# Working Through a Binder for YozE SAM-like Domain-Containing Protein

The target is the YozE SAM-like domain-containing protein from an Oscillospiraceae bacterium.

Target sequence: MLNCKMSESSKMFLNENFPEFFKCKNLDEALLALDDYITMNGLDKNDNMTDFGHEAQSVYDEIYMCNE

Starting binder sequence, the first reference: SQKEKNELFKKKIILLLNRPASKQGFKNFSIKVEEDENGVPLFVYLYSEKGELLVEVDVEKGEVIFPDEDLKDEYIAFRIEQAIERFKKLQ

A model of the two together, with the target as the first chain:
């Protein structure tokens, strides 16, 4: 399983919403998959970012920055 | 389909542009997409509530422009540029 630096809250978010993240072979693949997930699920029907979208994007940013 | 790919790309750019607006506490910002005759995105613009251009995305050139250098966000620019490159490869 993929191992990378992240907060406990980010780990909980991914386990609850996108556990496929941990099944990717490397971090680049995992971040691409998460990015696509956020795009599909983070906007409402009017293309406004939801609270869920903001939270998911923050998880992405944390992981990217903690593992650069 | 190409229509679905165009829509996903537009949504990705819209989502990424929401970050610059949120960092500055902008409310009621607007995003405008210009497309060619086939619906392929050419430009994406982020405007403040007051109508100021904050970010211009040139899809054809793969460039992200911040007219105000104080607002420049290299991380968001990088992510948008990568989204453009990925989109062009799927064409």
């Amino acid at each position: 399983m993929l191992n990378c630096k992240m907060s406990e809250s980010s780990k909980m978010f991914l386990n609850e919403n996108f556990p496929e993240f941990f099944k990717c072979k490397n971090l680049d693949e995992a971040l691409l998959a998460l990015d696509d997930y956020i795009t599909m699920n983070g906007l409402d029907k009017n293309d406004n970012m939801t609270d869920f979208g903001h939270e998911a994007q923050s998880v992405y940013d944390e992981i990217y920055m903690c593992n650069e | 389909s190409q229509k679905e790919k165009n829509e996903l790309f537009k949504k990705k750019i819209i989502l990424l542009l929401n970050r610059p607006a949120s960092k500055q506490g902008f409310k009621n910002f607007s995003i405008k997409v210009e497309e060619d005759e086939n619906g392929v995105p050419l430009f994406v613009y982020l405007y403040s509530e007051k109508g100021e251009l904050l970010v211009e995305v040139d899809v054809e050139k793969g460039e992200v422009i911040f007219p105000d250098e104080d607002l420049k966000d290299e991380y968001i620019a990088f992510r948008i540029e990568q989204a453009i490159e990925r989109f062009k490869k799927l064409q």

Every structure here, and every rise, fall or lack of change in binding, is a computed estimate, not a laboratory measurement.

## Helix 1 beside D35, T39 and L43

What happens if K12, on the binder's first helix, becomes methionine (K12M)?

Prediction: the variant is predicted to bind more weakly, so the reference keeps K12. In the reference, K12 lies against target D35 and T39 and forms a salt bridge with D35. M12 keeps only the T39 contact. Binder R19 gains a hydrogen bond to target Q57, but that does not make up the difference. The likely reason is the lost charge pairing with D35.

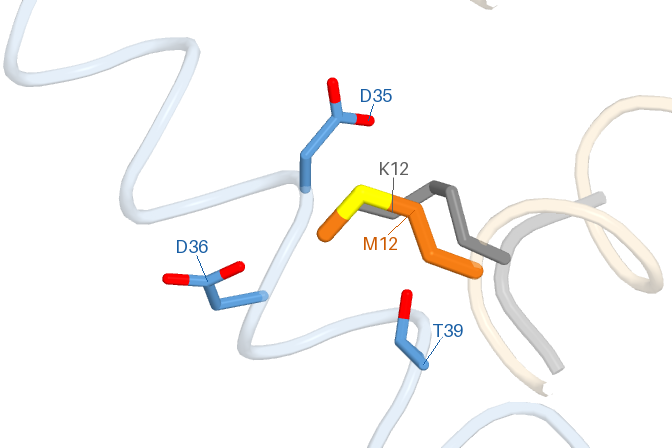
Close-up of K12M, with the old side chain in gray, the new one in orange and target residues D35, D36 and T39 in blue. These views use one predicted model apiece and draw its polar contacts as dashes; the text goes by what most predictions agree on, which may be fewer bonds.

One helical turn along, L15 is also on helix 1. What does a lysine do there (L15K)?

Prediction: predicted affinity is lower, and L15 stays. The leucine sits against target I38, L43 and M49. K15 still touches all three, and adds a salt bridge to D35 and a hydrogen bond to T39. Nearby, though, binder K11 loses its contact with L43, N18 its packing on M49, and Y75 its contact with M65. A plausible reading is that a charged side chain suits this largely greasy patch poorly, even with an acid in reach.

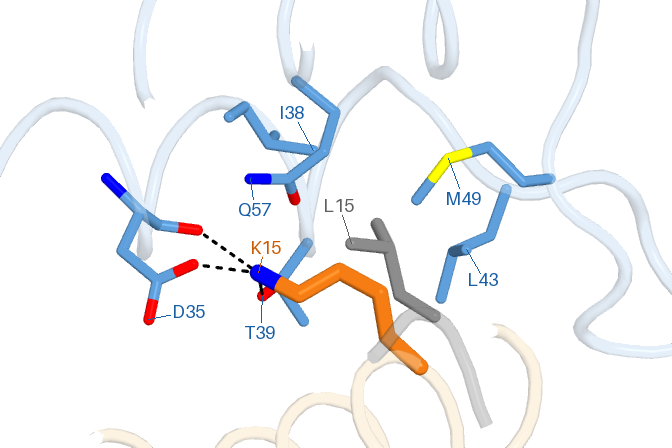
Close-up of L15K, with target residues D35, I38, T39, L43, M49 and Q57.

Back at position 12, what if the lysine's charge is reversed (K12E)?

Prediction: this variant, too, is predicted to bind more weakly than the reference, and K12 remains. The salt bridge to target D35 is gone, and E12 places a second negative charge close to that aspartate. Binder R86 shifts its salt bridge from target D36 to D35. Repulsion between like charges probably contributes.

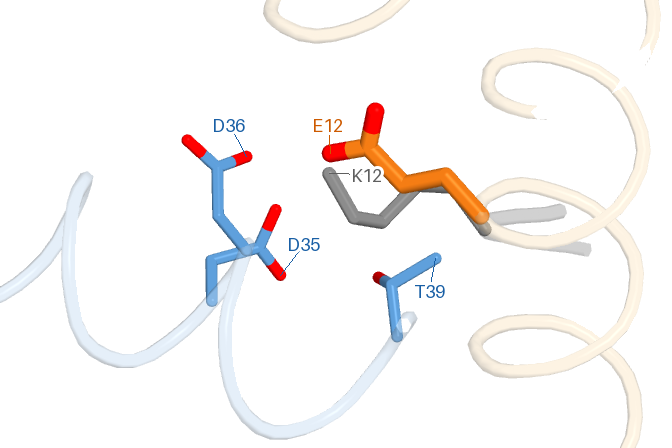
Close-up of K12E, with target residues D35, D36 and T39.

## Helix 2 from D36 to M65

R86 is on the binder's second helix. What if it is cut back to alanine (R86A)?

Prediction: predicted affinity drops, so R86 is retained. The arginine makes a salt bridge with target D36, whereas A86 has no lasting contact with the target. Binder K12 also loses its salt bridge with D35 in this model. The simplest inference is that the interface misses positive charge beside these acids.

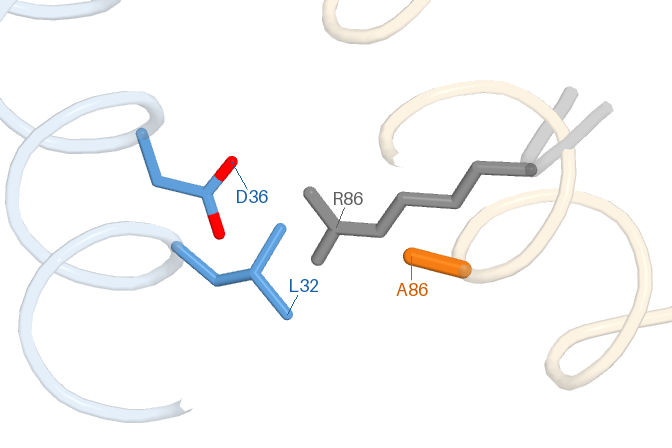
Close-up of R86A, with target residues L32 and D36.

Y75 is on the same helix. What follows when it becomes glutamate (Y75E)?

Prediction: the variant is predicted to bind far more weakly, and Y75 stays. In the reference, the tyrosine rests against target D61, Y64 and M65 and hydrogen-bonds to D61. With E75 the modelling settles on no reliable arrangement, so its new contacts cannot be read. An acid replacing an aromatic ring near D61 is a likely source of trouble.

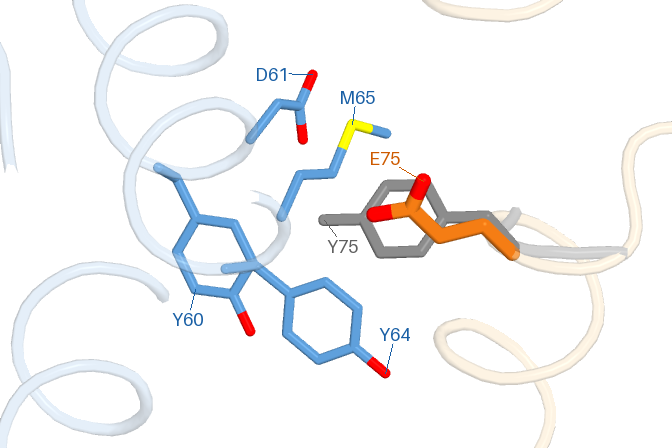
Close-up of Y75E, the variant laid onto the earlier design's pose, with target residues Y60, D61, Y64 and M65.

## Helix 1 between D36 and D47

K11 is on helix 1. What if it becomes glutamine, which is polar but uncharged (K11Q)?

Prediction: predicted affinity is lower, and the reference holds on to K11. Both side chains lie against target L43, but only the lysine forms a salt bridge with D47. Since the L43 contact survives, the missing charge pair is the probable cause.

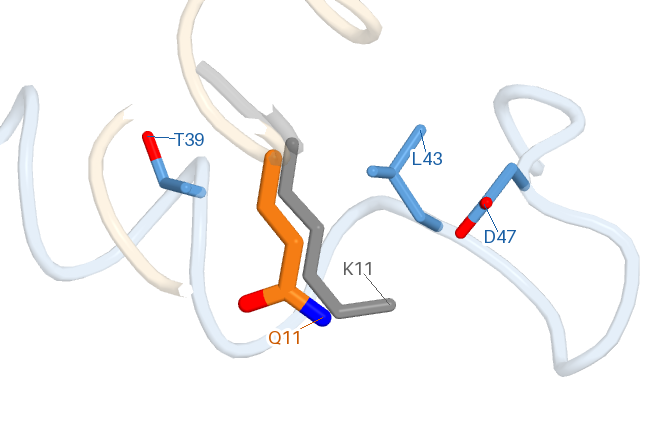
Close-up of K11Q, with target residues T39, L43 and D47.

Nearer the start of helix 1, L8 can be exchanged for phenylalanine (L8F). Does the larger side chain matter?

Prediction: the variant is predicted to bind far more tightly and becomes the new reference, carrying F8 forward. L8 only grazes target T39 and M40, while F8 settles against both and against D36. Binder K12 gives up its packing on D35. The gain plausibly comes from a bigger, aromatic side chain covering surface that leucine leaves mostly open.

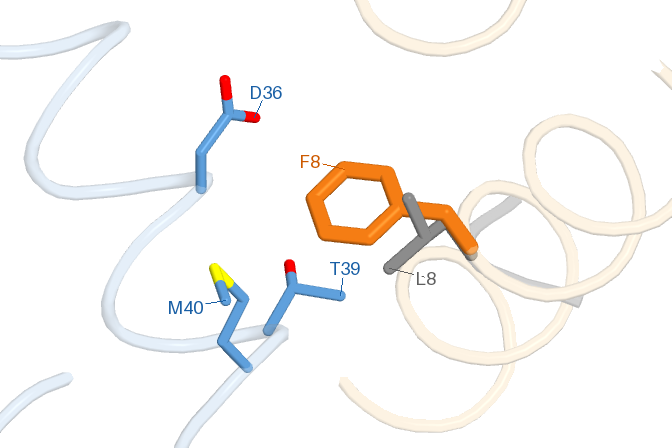
Close-up of L8F, with target residues D36, T39 and M40.

Starting from that reference, what if F8 becomes histidine while L15 becomes phenylalanine (F8H/L15F)?

Prediction: predicted affinity is far lower, and both F8 and L15 stay. H8 keeps the contacts with target D36, T39 and M40 and adds a hydrogen bond to D36. F15 keeps I38, G42, L43 and Q57 and adds M49 and G53. Elsewhere, binder K11 loses L43, K12 its hydrogen bond to T39, and R79 its hydrogen bond to Q57. These losses look too modest for so large a fall, and the pair cannot be separated.

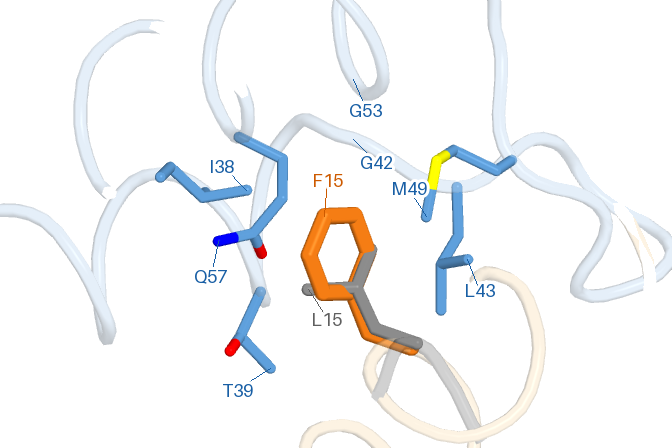
Close-up of L15F, with target residues I38, T39, G42, L43, M49, G53 and Q57.

## Helix 1 along the 47–49 loop and D61

N18 and R19 are neighbors on helix 1. What if they become glutamine and tyrosine (N18Q/R19Y)?

Prediction: the variant is predicted to bind more tightly, so Q18 and Y19 join F8 in the reference. N18 touches only target M49; Q18 packs on N48 and M49 and hydrogen-bonds to the backbone of D47 and M49. R19 packs on Q57 and pairs with D61 through a salt bridge. Y19 exchanges that bridge for a hydrogen bond and adds contacts with M49 and H54. The longer polar side chain and the aromatic ring may both help, but their shares are unknown.

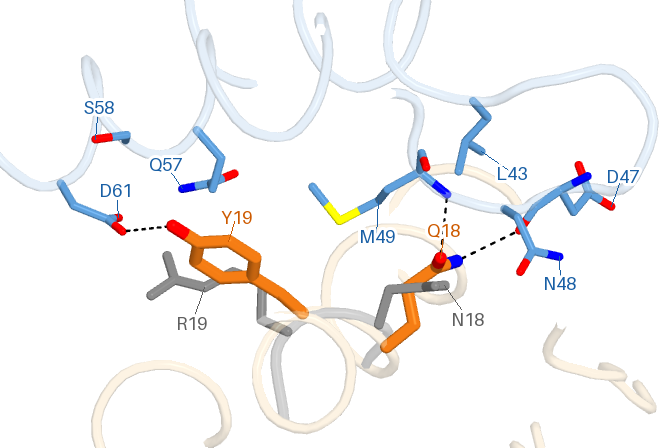
Close-up of R19Y and N18Q, with target residues L43, D47, N48, M49, Q57, S58 and D61.

Now methionine returns at position 12, alongside P20F on helix 1 and S48D in a binder loop (K12M/P20F/S48D). How does the trio fare?

Prediction: predicted affinity is higher, and all three changes enter the reference. K12 has salt bridges with target D35 and D36 and packs on T39; M12 packs on all three residues without the charge pairing. Neither position 20 nor position 48 has a steady target contact before or after. The contacts therefore do not explain the gain, and no single change can claim it. K12M alone lowered the prediction in the starting design, so its effect may depend on its surroundings.

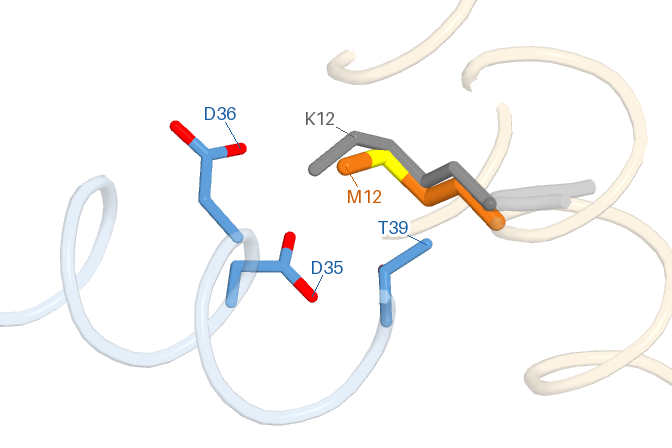
Close-up of K12M, with target residues D35, D36 and T39.

What if Y19 becomes leucine and K23 tyrosine on helix 1, with Q82D on helix 2 (Y19L/K23Y/Q82D)?

Prediction: this variant is predicted to bind more weakly, and the reference is unchanged. Y19 packs on target M49, H54, Q57 and D61 and hydrogen-bonds to D61; L19 keeps only Q57. Y23 gains a hydrogen bond to D61, while D82 merely brushes L32, where Q82 packs. Loss of the tyrosine's broad, partly polar contact may matter most, though the three changes are not separated.

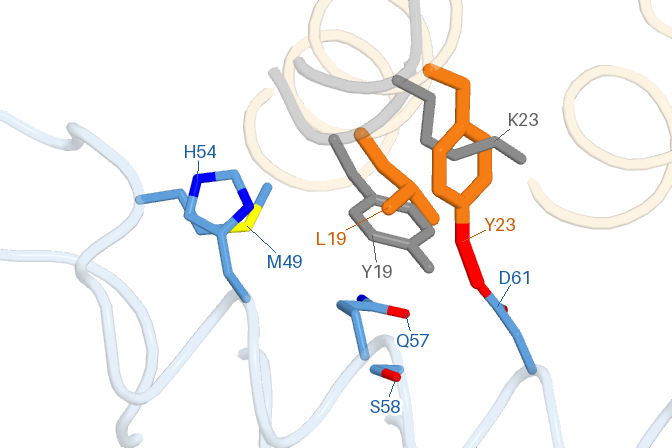
Close-up of Y19L and K23Y, with target residues M49, H54, Q57, S58 and D61.

## Both helices across the acidic surface

With M12 now in the reference, what does glutamine do in its place (M12Q)?

Prediction: predicted affinity is essentially unchanged, so M12 stays. Methionine packs on target D35, D36 and T39. Q12 keeps T39 and forms a hydrogen bond with D35. The polar contact may roughly offset the lost packing.

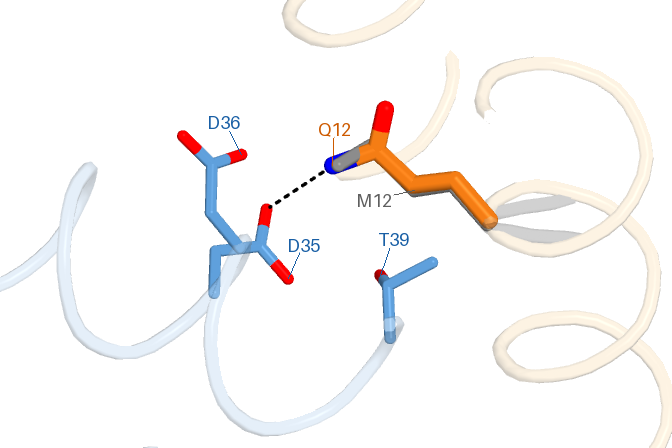
Close-up of M12Q, with target residues D35, D36 and T39.

What if helix 1 takes I14K and S22N while helix 2 takes Y75M (I14K/S22N/Y75M)?

Prediction: the variant is predicted to bind about as tightly as the reference, which is kept. I14 scarcely meets target D47, whereas K14 packs on it and forms a salt bridge. S22 loses its hydrogen bond to H54 on becoming N22. M75 still packs on Y60, D61 and Y64, but lacks the tyrosine's M65 contact and hydrogen bond to D61. Binder K23 gains a salt bridge with D61 as R79 loses one. Gains and losses may cancel, but individual effects stay hidden.

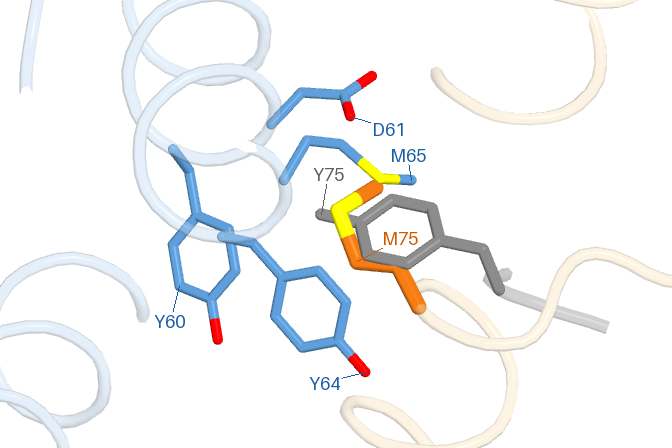
Close-up of Y75M, with target residues Y60, D61, Y64 and M65.

Can lysine return at position 12, alongside K5L on helix 1 and I65E on a binder strand (K5L/M12K/I65E)?

Prediction: no clear change in predicted affinity, and the reference stands. K12 regains salt bridges with target D35 and D36 and a hydrogen bond to T39, in place of M12's packing on all three. Positions 5 and 65 have no steady target contact either way. Charge pairing and packing may be near equivalents here, though the companion changes blur the comparison.

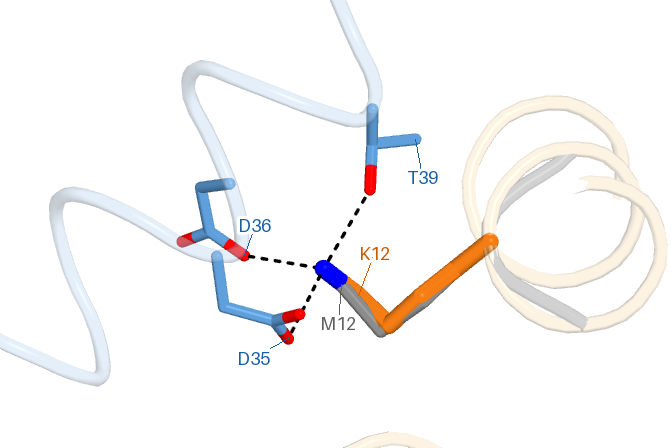
Close-up of M12K, with target residues D35, D36 and T39.

What if I14 becomes leucine, a side chain of the same size and character (I14L)?

Prediction: predicted affinity stays about level, and I14 is kept. L14 packs on target D47, which I14 barely reaches. One more greasy contact with an acid probably offers little.

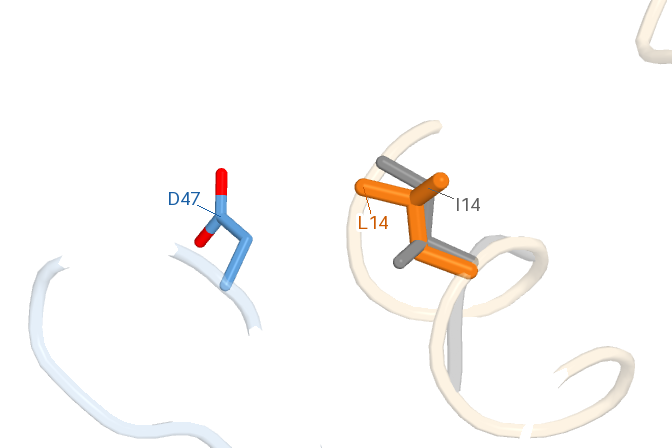
Close-up of I14L, with target residue D47.

Finally for this surface, what if Y19 becomes tryptophan and R79, on helix 2, becomes serine (Y19W/R79S)?

Prediction: predicted affinity is far lower, and the reference keeps Y19 and R79. Y19 packs on target M49, H54, Q57 and D61, with a hydrogen bond to D61. R79 has salt bridges with D35 and D61, a hydrogen bond to Q57 and packing on Y60. The variant has no dependable modelled pose, so neither replacement's contacts can be judged. Losing the arginine's charge is a plausible factor, but the changes arrive together.

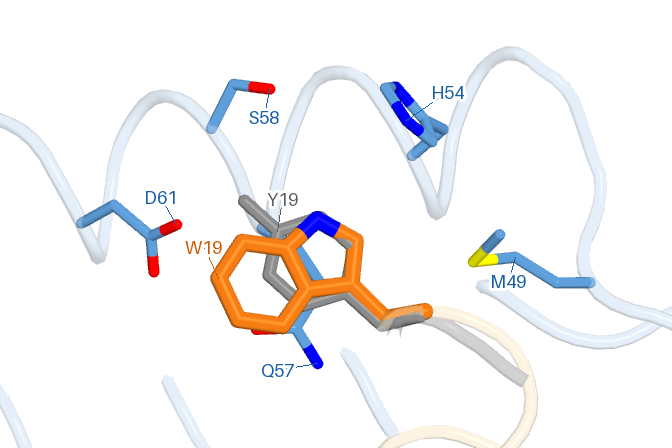
Close-up of Y19W, the variant laid onto the earlier design's pose, with target residues M49, H54, Q57, S58 and D61.

## The complete interface

The overall best is the last reference, which carries L8F/K12M/N18Q/R19Y/P20F/S48D. It is predicted to bind far more tightly than the starting design, and its modelled interface is confident.

Final binder sequence: SQKEKNEFFKKMIILLLQYFASKQGFKNFSIKVEEDENGVPLFVYLYDEKGELLVEVDVEKGEVIFPDEDLKDEYIAFRIEQAIERFKKLQ

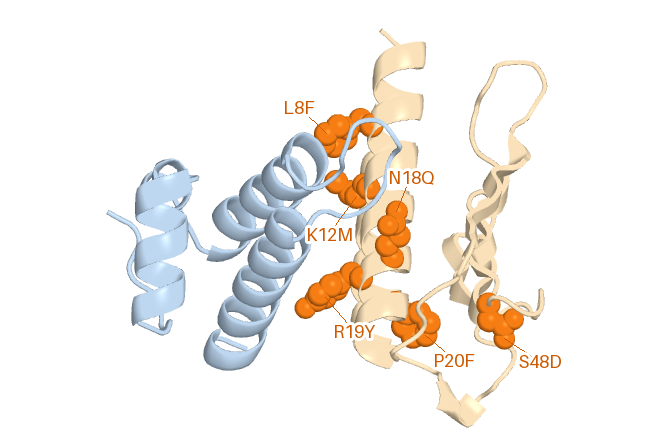
The whole final complex, with the target in pale blue, the binder in pale orange and the side chains that differ from the start as orange spheres.

## What this target wants from a binder

The predictions favor a binder whose first helix offers a large aromatic side chain at position 8, against target D36, T39 and M40. Leucine is far weaker there by prediction; histidine is tested only together with L15F. They also favor leucine at 15, against I38, L43 and M49. Lysine is unfavorable there, and phenylalanine remains unresolved.

Positive charge is favored where it meets the target's acids: K11 with D47 and R86 with D36. R79, which reaches D35 and D61, probably belongs with them, but its replacement is tested only alongside Y19W.

Q18 and Y19 are favored as a pair along the 47–49 loop and toward H54, Q57 and D61. Leucine and tryptophan at 19 both accompany poorer predictions, but always with other changes. At 75, tyrosine is a sound choice and glutamate a poor one; methionine appears tolerable in combination.

Position 12 depends on context. Lysine is preferred to methionine in the starting design, yet methionine, glutamine and lysine come out similar later, the lysine with companion changes. Position 14 also looks forgiving.

Above all, the predictions advise against placing acids near D35 or D61, and against trading away charge pairs with D36 or D47 without something in return.